# A minibinder against a Kocuria rhizophila metallo-endopeptidase

The binder covers a largely helical surface, plus the neighboring N-terminal loop, of an ImmA/IrrE family metallo-endopeptidase from Kocuria rhizophila. All structures and binding changes here are computed, and none has been confirmed by measurement.

Target sequence, possibly a single domain: MHEPFDPWQWAADHGTPIRQARLEHARGYTDGHTIWLDDAHTAAEARCTLTHEIVHLCNGHRTHQPPKEEWRVRAATARLLIPDVTWIRDWPGTVWELADELDVTPEVIRDRVRVWERTRT

Starting binder, 72 residues: MKPFEEMTKKELAIYLSKAYIAYAAGNPEIYSKEELKKAIKIFLKKLKKDPSVANKQAEIFAKELAKILEKQ

A model of the two together, with the target as the first chain:
């Protein structure tokens, strides 16, 4: 069992600058050096978006990616933030309650479910 | 890039952390499997010799990457 990914610690360790600003058309982006986050976000949203941008950065993505590659980034993000599948398998409550428990967005929960379902088949 | 034997534990941890995330995203071809095995071996040897440097997340990633590569 692995600890959930800490993207703030990762960025600090790697010297990756994080800038927060009003972004008109994105929650975040990276140019391969700096990560930019939209400043209208909750802590959970920032954590998920930062992780997503780190995955892009680590895969050499500097521009828009096609849908297949975007799914790979989303799937990796979900696995990093929710490494313990028992949260998905055994949770008796709502997606919203689980998202609060794990400090992630409901979107990340749904992606983690999709990852788990694909590995079951 | 300098030889892995000349890298500190921190430098190796940075390298392996990026490699792990690329593997998690399904893009293992970015990195040489043989170079990763070498980097992991050297990192774990340095960590065993001096465990006082704590980058726990990178240690976890290096060990997970080693398991992935052993199955291949």
């Amino acid at each position: 069992m692995h600890e959930p990914f800490d993207p703030w610690q990762w960025a600090a360790d790697h010297g990756t600058p994080i800038r927060q600003a009003r972004l008109e058309h994105a929650r975040g982006y990276t140019d391969g050096h700096t990560i930019w986050l939209d400043d209208a976000h909750t802590a959970a949203e920032a954590r998920c978006t930062l992780t997503h941008e780190i995955v892009h950065l680590c895969n050499g993505h500097r521009t828009h990616q096609p849908p297949k590659e975007e799914w790979r980034v989303r799937a990796a993000t979900a696995r990093l933030l929710i490494p313990d599948v028992t949260w998905i398998r055994d949770w008796p409550g709502t997606v919203w309650e689980l998202a609060d428990e794990l400090d992630v967005t409901p979107e990340v929960i749904r992606d983690r479910v999709r990852v788990w379902e694909r590995t079951r088949t | 890039m300098k030889p892995f034997e000349e890298m500190t534990k921190k430098e190796l941890a940075i390298y392996l952390s990026k490699a792990y995330i690329a593997y998690a995203a399904g893009n293992p071809e970015i990195y040489s499997k043989e170079e990763l095995k070498k980097a992991i071996k050297i990192f774990l040897k340095k960590l065993k010799k001096d465990p006082s440097v704590a980058n726990k997340q990178a240690e976890i990633f290096a060990k997970e990457l080693a398991k992935i590569l052993e199955k291949q």

Mutations are always in the binder. Each mutant is compared with the parent sequence, meaning the best design up to that point.

## The binder's helices and the loop after helix 1

Problem: The I14N mutant, altered in helix 1, is a better binder than the starting sequence. Agree or disagree?

Solution: Agree, it is predicted to bind better, and it becomes the parent sequence. Isoleucine rests against the target's H14 and makes a backbone hydrogen bond to it. Asparagine keeps both interactions and adds a hydrogen bond to the target's D13 backbone, which suggests that a small amide suits this polar spot.

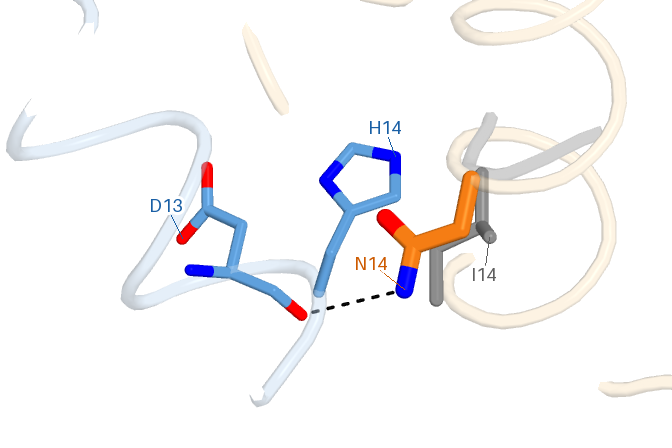
I14N beside the target's D13 and H14, with the old side chain gray, the new one orange and target residues blue. Throughout, dashed lines are the polar contacts of just the one model drawn; the discussion ignores those that don't recur across predictions.

Problem: Could A25R, in helix 1, boost affinity for the target?

Solution: No, predicted binding falls sharply. Alanine only grazes the target's V55, N59, E69, R72 and A76. With arginine, the binder adopts another pose, in which R25 meets the target's R89 and W116 and hydrogen-bonds to its W91 backbone. The original site probably lacks room for so long a side chain.

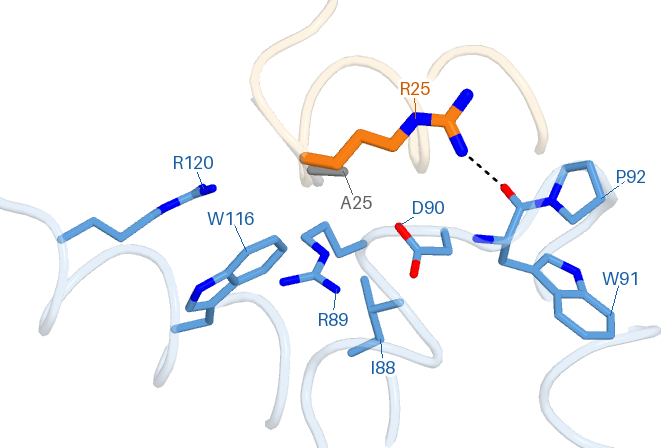
A25R near the target's R89, W91 and W116, with the old binder laid onto the new pose.

Problem: Is binding lower or higher after E64H, in helix 3?

Solution: Lower, by prediction. Glutamate only brushes the target's H2, whereas histidine lies against it. The closer contact does not explain the loss.

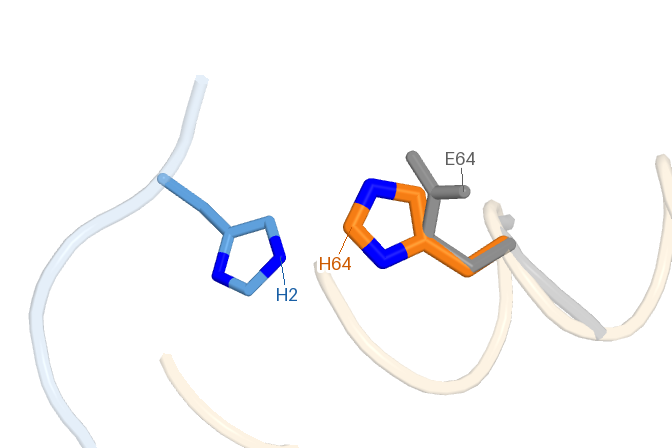
E64H beside the target's H2.

Problem: Can I order A25P, in helix 1, without worrying about losing binding?

Solution: No, binding is expected to drop steeply. Alanine's light contacts around the target's N59 give way to a complex that cannot be modelled reliably. Proline lacks a backbone amide hydrogen and may distort this end of the helix.

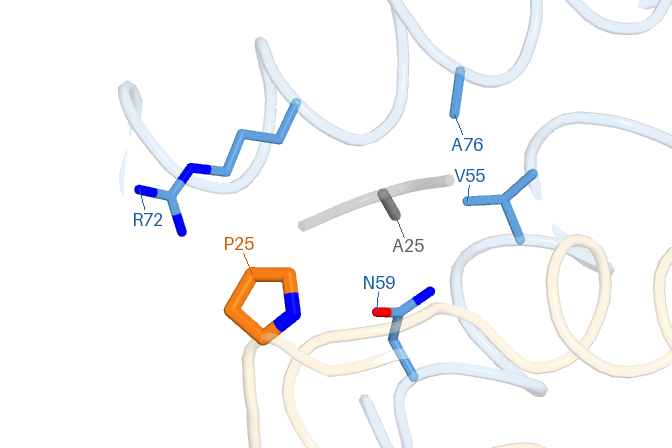
A25P laid onto the earlier pose, near the target's V55, N59, R72 and A76.

Problem: Does I30M, in the loop after helix 1, hold on to the target more tightly?

Solution: Seemingly not; its predicted grip stays similar. Isoleucine and methionine both lean on the target's N59, so either nonpolar side chain appears to serve. The parent sequence keeps I30.

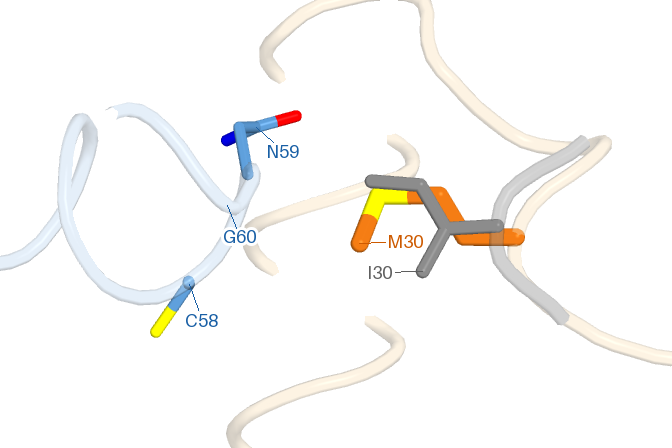
I30M beside the target's C58, N59 and G60.

## Around the target's F5, W10 and H14

Problem: N14H/I30D, altering helix 1 and the following loop, is a better binder than the parent sequence. Agree or disagree?

Solution: Disagree; it is predicted to bind far worse. The new histidine touches the target's H14 but loses asparagine's hydrogen bonds, and aspartate gives up isoleucine's contact with the target's N59. The binder's K18 and N27 also lose contact with the target's H14 and N59, respectively, though its Y20 reaches the target's L80. Either mutation could be responsible.

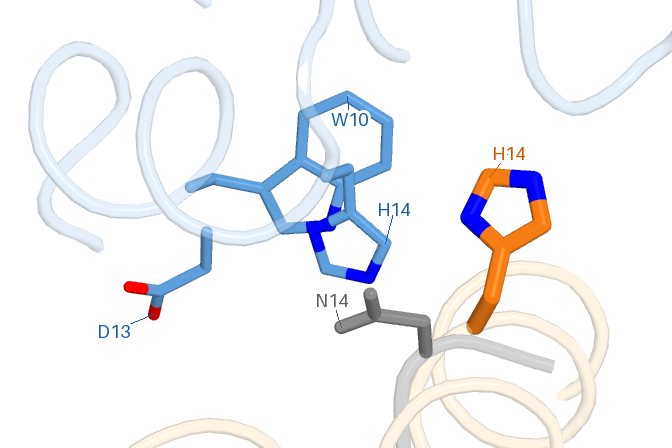
N14H beside the target's W10, D13 and H14.

Problem: Could Q57M, in helix 3, strengthen binding?

Solution: No, it is predicted to reduce binding. Glutamine lies against the target's F5 and D6 and hydrogen-bonds to the D6 backbone. Methionine contacts the target's E3 instead. It is similar in length but has no amide, and the lost hydrogen bond plausibly matters.

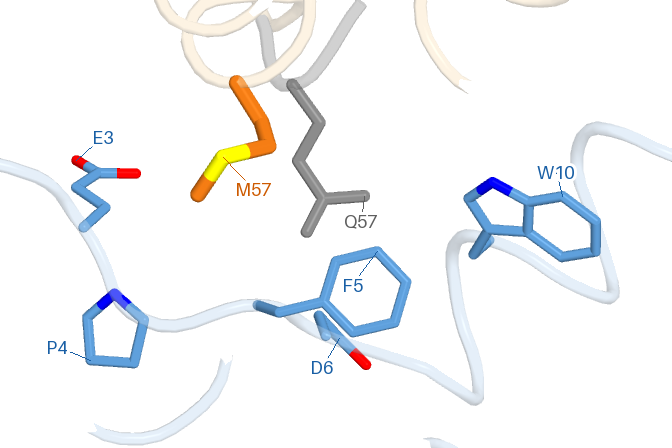
Q57M near the target's E3, F5 and D6.

Problem: Is binding lower or higher after S17Q, in helix 1?

Solution: Lower, in the prediction. Serine hydrogen-bonds to the target's W10, while glutamine merely rests against W10 and its neighbor H14. The binder's Y20 gains the target's L80, but its Q57 stops nestling against the target's D6. A short hydroxyl seems to fit better than a long amide.

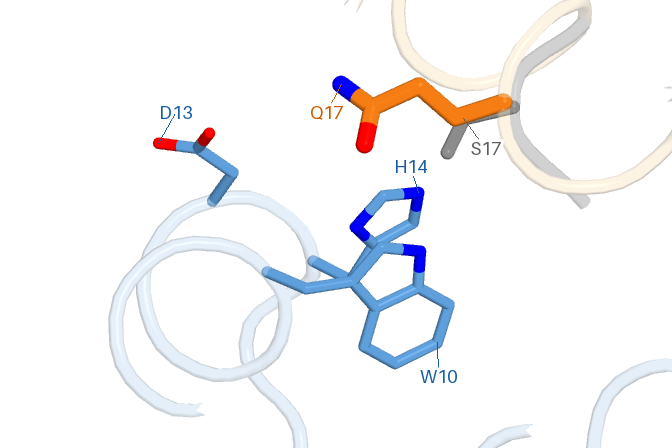
S17Q beside the target's W10, D13 and H14.

Problem: Can I order K10Y/S17P, both in helix 1, without risking binding?

Solution: No, predicted binding drops steeply, and no dependable pose emerges. In the parent sequence, K10 only skims the target's D13, while S17 bonds to its W10. Proline removes the hydroxyl and could kink the helix, making it the likelier cause, but neither mutation is tested alone.

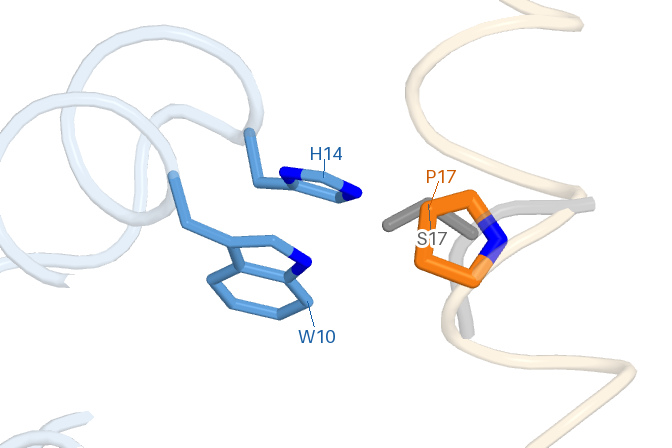
S17P laid onto the earlier pose, near the target's W10 and H14.

Problem: Does S17A/K18Q, in helix 1, hold the target more tightly?

Solution: Seemingly not; its modelled grip loosens. Alanine cannot make serine's hydrogen bond to the target's W10 and finds no lasting partner. Lysine stretches across the target's W10, H14 and C58, whereas the shorter glutamine retains only C58. Both losses may contribute.

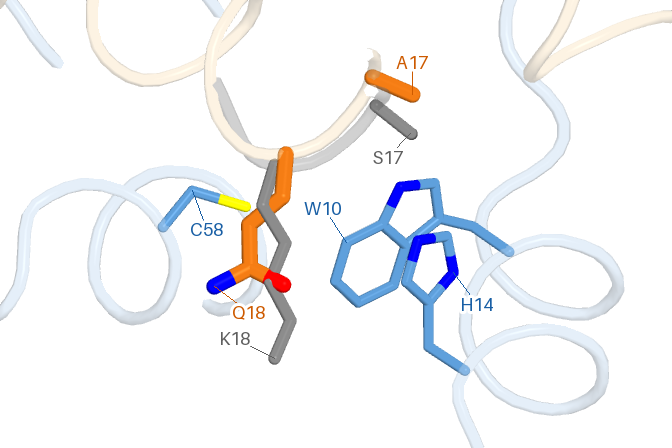
S17A/K18Q beside the target's W10, H14 and C58.

Problem: S17Q/A25P, in helix 1, is a better binder than the parent sequence. Agree or disagree?

Solution: Disagree; it is predicted to bind far worse and cannot be placed with confidence. It replaces both the serine bonded to the target's W10 and the alanine near its N59. A25P alone has the same effect, so proline is probably enough to explain this.

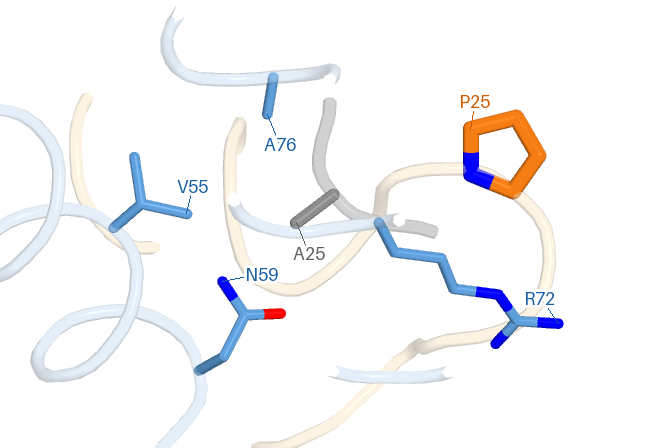
A25P laid onto the earlier pose, near the target's V55, N59, R72 and A76.

Problem: Could N14F/Q57R, in helices 1 and 3, boost affinity?

Solution: No, computed binding is much weaker, with no trustworthy pose. The mutations remove the amides that bond to the target's D13 and D6 backbones. Larger replacements may be unable to reproduce that geometry, though their effects cannot be separated.

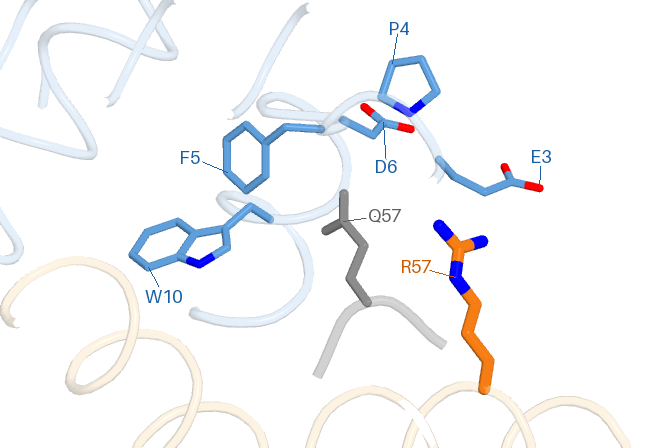
Q57R laid onto the earlier pose, near the target's E3, F5 and D6.

## The target's A76 to L80 patch and its surroundings

Problem: Is binding lower or higher after A24L, in helix 1?

Solution: Higher, by prediction, and A24L joins I14N in the parent sequence. Alanine offers a backbone hydrogen bond to the target's R79. Leucine trades that for side-chain contact with the target's A76, R79 and L80, probably burying more nonpolar surface.

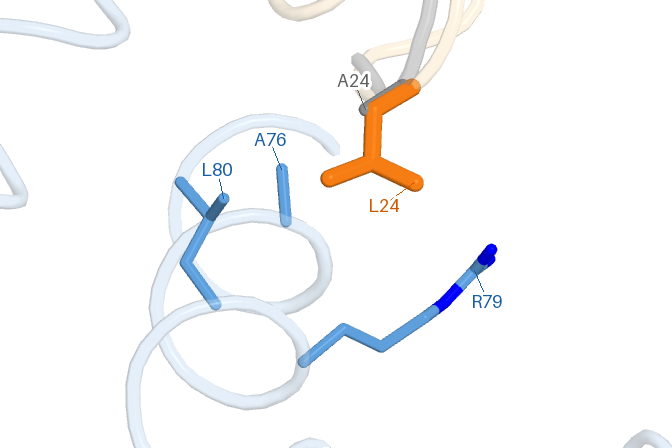
A24L beside the target's A76, R79 and L80.

Problem: Can I order L24I/F61Y, in helices 1 and 3, without worrying about losing binding?

Solution: Yes, predicted binding holds steady, though the parent sequence stays unchanged. Isoleucine covers the same patch as leucine and restores the backbone hydrogen bond to the target's R79. Tyrosine keeps phenylalanine's contact with the target's F5 but loses its L80. Both swaps may be neutral, or they may offset each other.

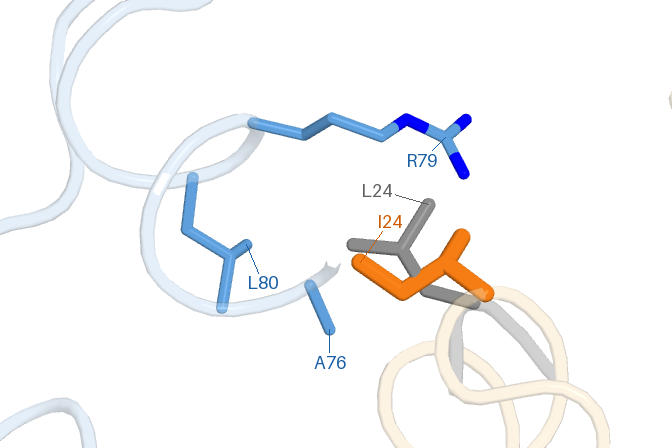
L24I beside the target's A76, R79 and L80.

Problem: Does K56F/Q57L, in helix 3, hold the target more tightly?

Solution: Seemingly not; its predicted grip loosens. K56 has no persistent partner in this parent sequence, and phenylalanine only brushes the target's E3. Leucine touches the target's E3 and F5 but forfeits glutamine's bond to the D6 backbone, a plausible cost. The binder's N55 also slips off the target's D13.

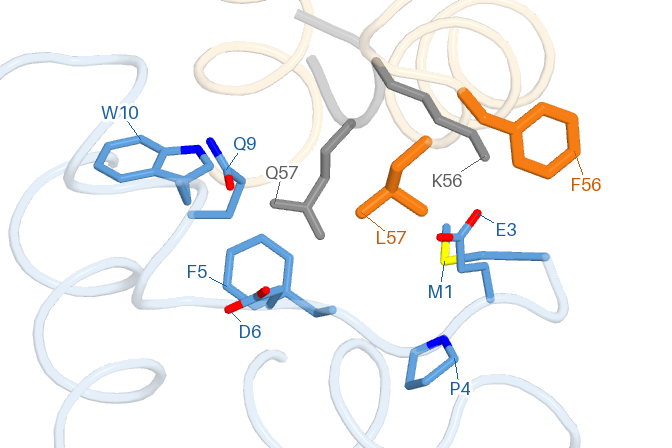
K56F/Q57L near the target's E3, F5 and D6.

Problem: A25S/F61L, in helices 1 and 3, is a better binder than the parent sequence. Agree or disagree?

Solution: Agree, it is predicted to bind far better, and both mutations are carried forward. Serine stays small yet hydrogen-bonds to the target's N59, which alanine only grazes. Leucine keeps phenylalanine's contact with the target's F5 and lets go of L80. The binder's N55 gains a hydrogen bond to the target's D13 backbone, and its Q57 settles against the target's Q9 and W10. Neither mutation can be credited alone.

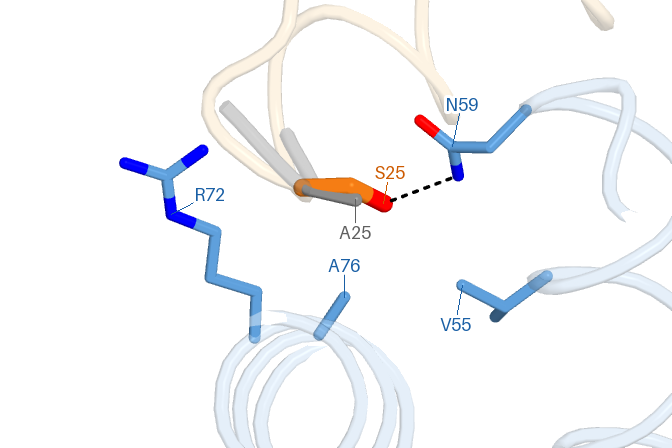
A25S beside the target's V55, N59, R72 and A76.

## The target's N-terminal loop and first helix

Problem: Could Q57L on its own, in helix 3, boost binding?

Solution: No, predicted binding falls sharply. Glutamine now contacts the target's F5, D6, Q9 and W10, bonding to the D6 backbone and, through its own backbone, to D13. Leucine retains only F5. The binder's A58 loses the target's D13, and its N55 bond moves off the D13 backbone to the side chain. Glutamine appears to position this whole stretch.

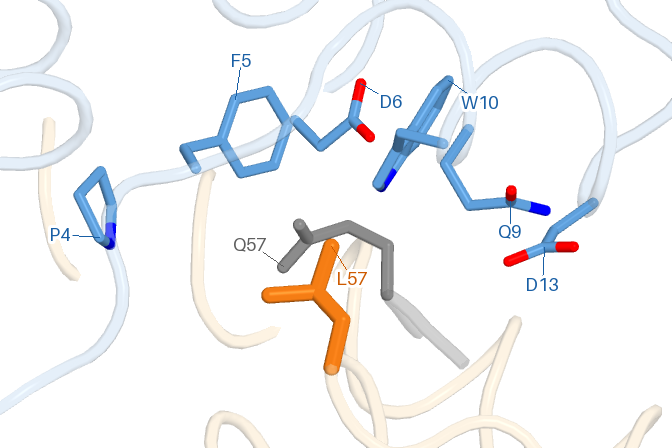
Q57L near the target's F5, D6, Q9, W10 and D13.

Problem: Is binding lower or higher after Q57Y, at the same position?

Solution: Much lower, by prediction. Tyrosine lies against the target's E3 and F5 without glutamine's hydrogen bonds. The binder's N55 and A58 also lose their hydrogen bonds to the target's D13. An aromatic ring seems no substitute for the amide.

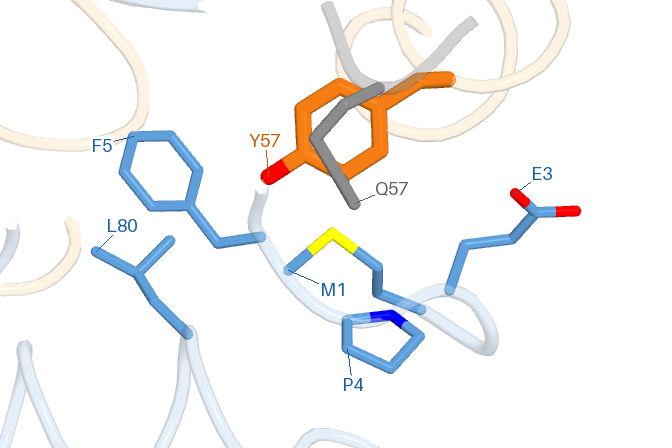
Q57Y near the target's E3, P4 and F5, with the old binder laid onto the new pose.

Problem: Can I order S17N/G26A, in helix 1 and the following loop, without risking binding?

Solution: No, binding is expected to drop greatly. Asparagine loses serine's hydrogen bond and only skims the target's W10 and H14. Alanine, like glycine, just brushes the target's R72. The binder's N55 loses its bond to the target's D13 backbone, and its Q57 leaves the target's Q9 and W10. Losing serine fits the earlier results, but G26A could also strain the loop.

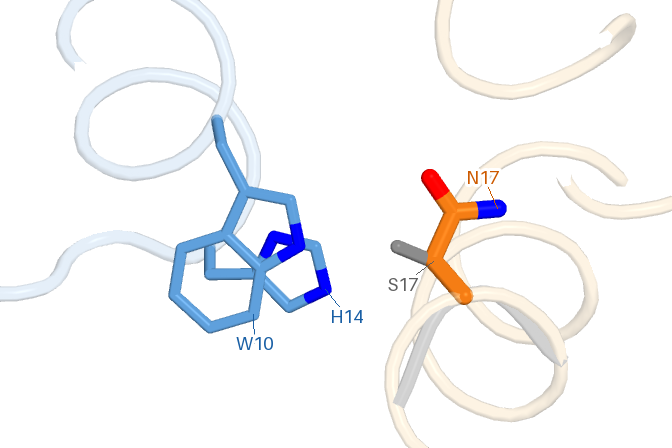
S17N beside the target's W10 and H14.

## What the predictions favor

The best design is I14N/A24L/A25S/F61L, predicted to bind far better than the starting sequence, with a confidently modelled interface.

Final binder: MKPFEEMTKKELANYLSKAYIAYLSGNPEIYSKEELKKAIKIFLKKLKKDPSVANKQAEILAKELAKILEKQ

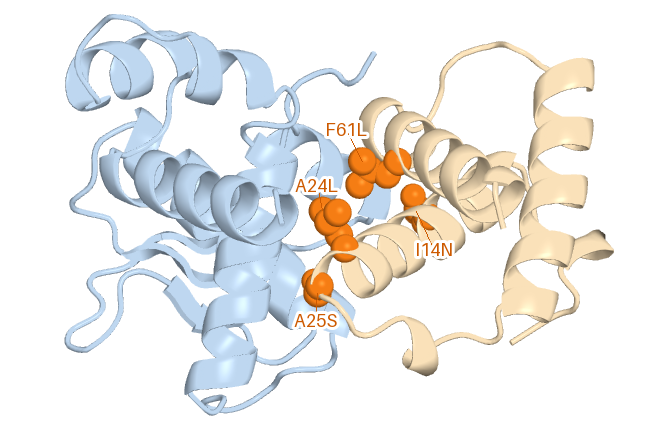
The final complex, with the target pale blue, the binder pale orange and the side chains that differ from the start as orange spheres.

The predictions favor well-fitted polar side chains on the binder: asparagine at 14 for the target's D13 and H14, serine at 17 for its W10, and glutamine at 57 for its D6 backbone. Position 25 appears to need a small residue, and serine there reaches the target's N59, although its benefit is seen only together with F61L.

For nonpolar contact, they favor leucine, or perhaps isoleucine, at binder position 24 against the target's A76, R79 and L80. Isoleucine or methionine serves at 30, and the best design has leucine at 61 against the target's F5. The binder's K18 spans the target's W10, H14 and C58. Its I21, against the target's F5, W10, V55 and C58, and its N27, bonded to the target's N59 and E69, persist but are never mutated.

The predictions argue against proline in helix 1, arginine at 25, histidine at 64, and replacing S17 or Q57. Large rings at 14 and aspartate at 30 are also suspect, though tried only in double mutants.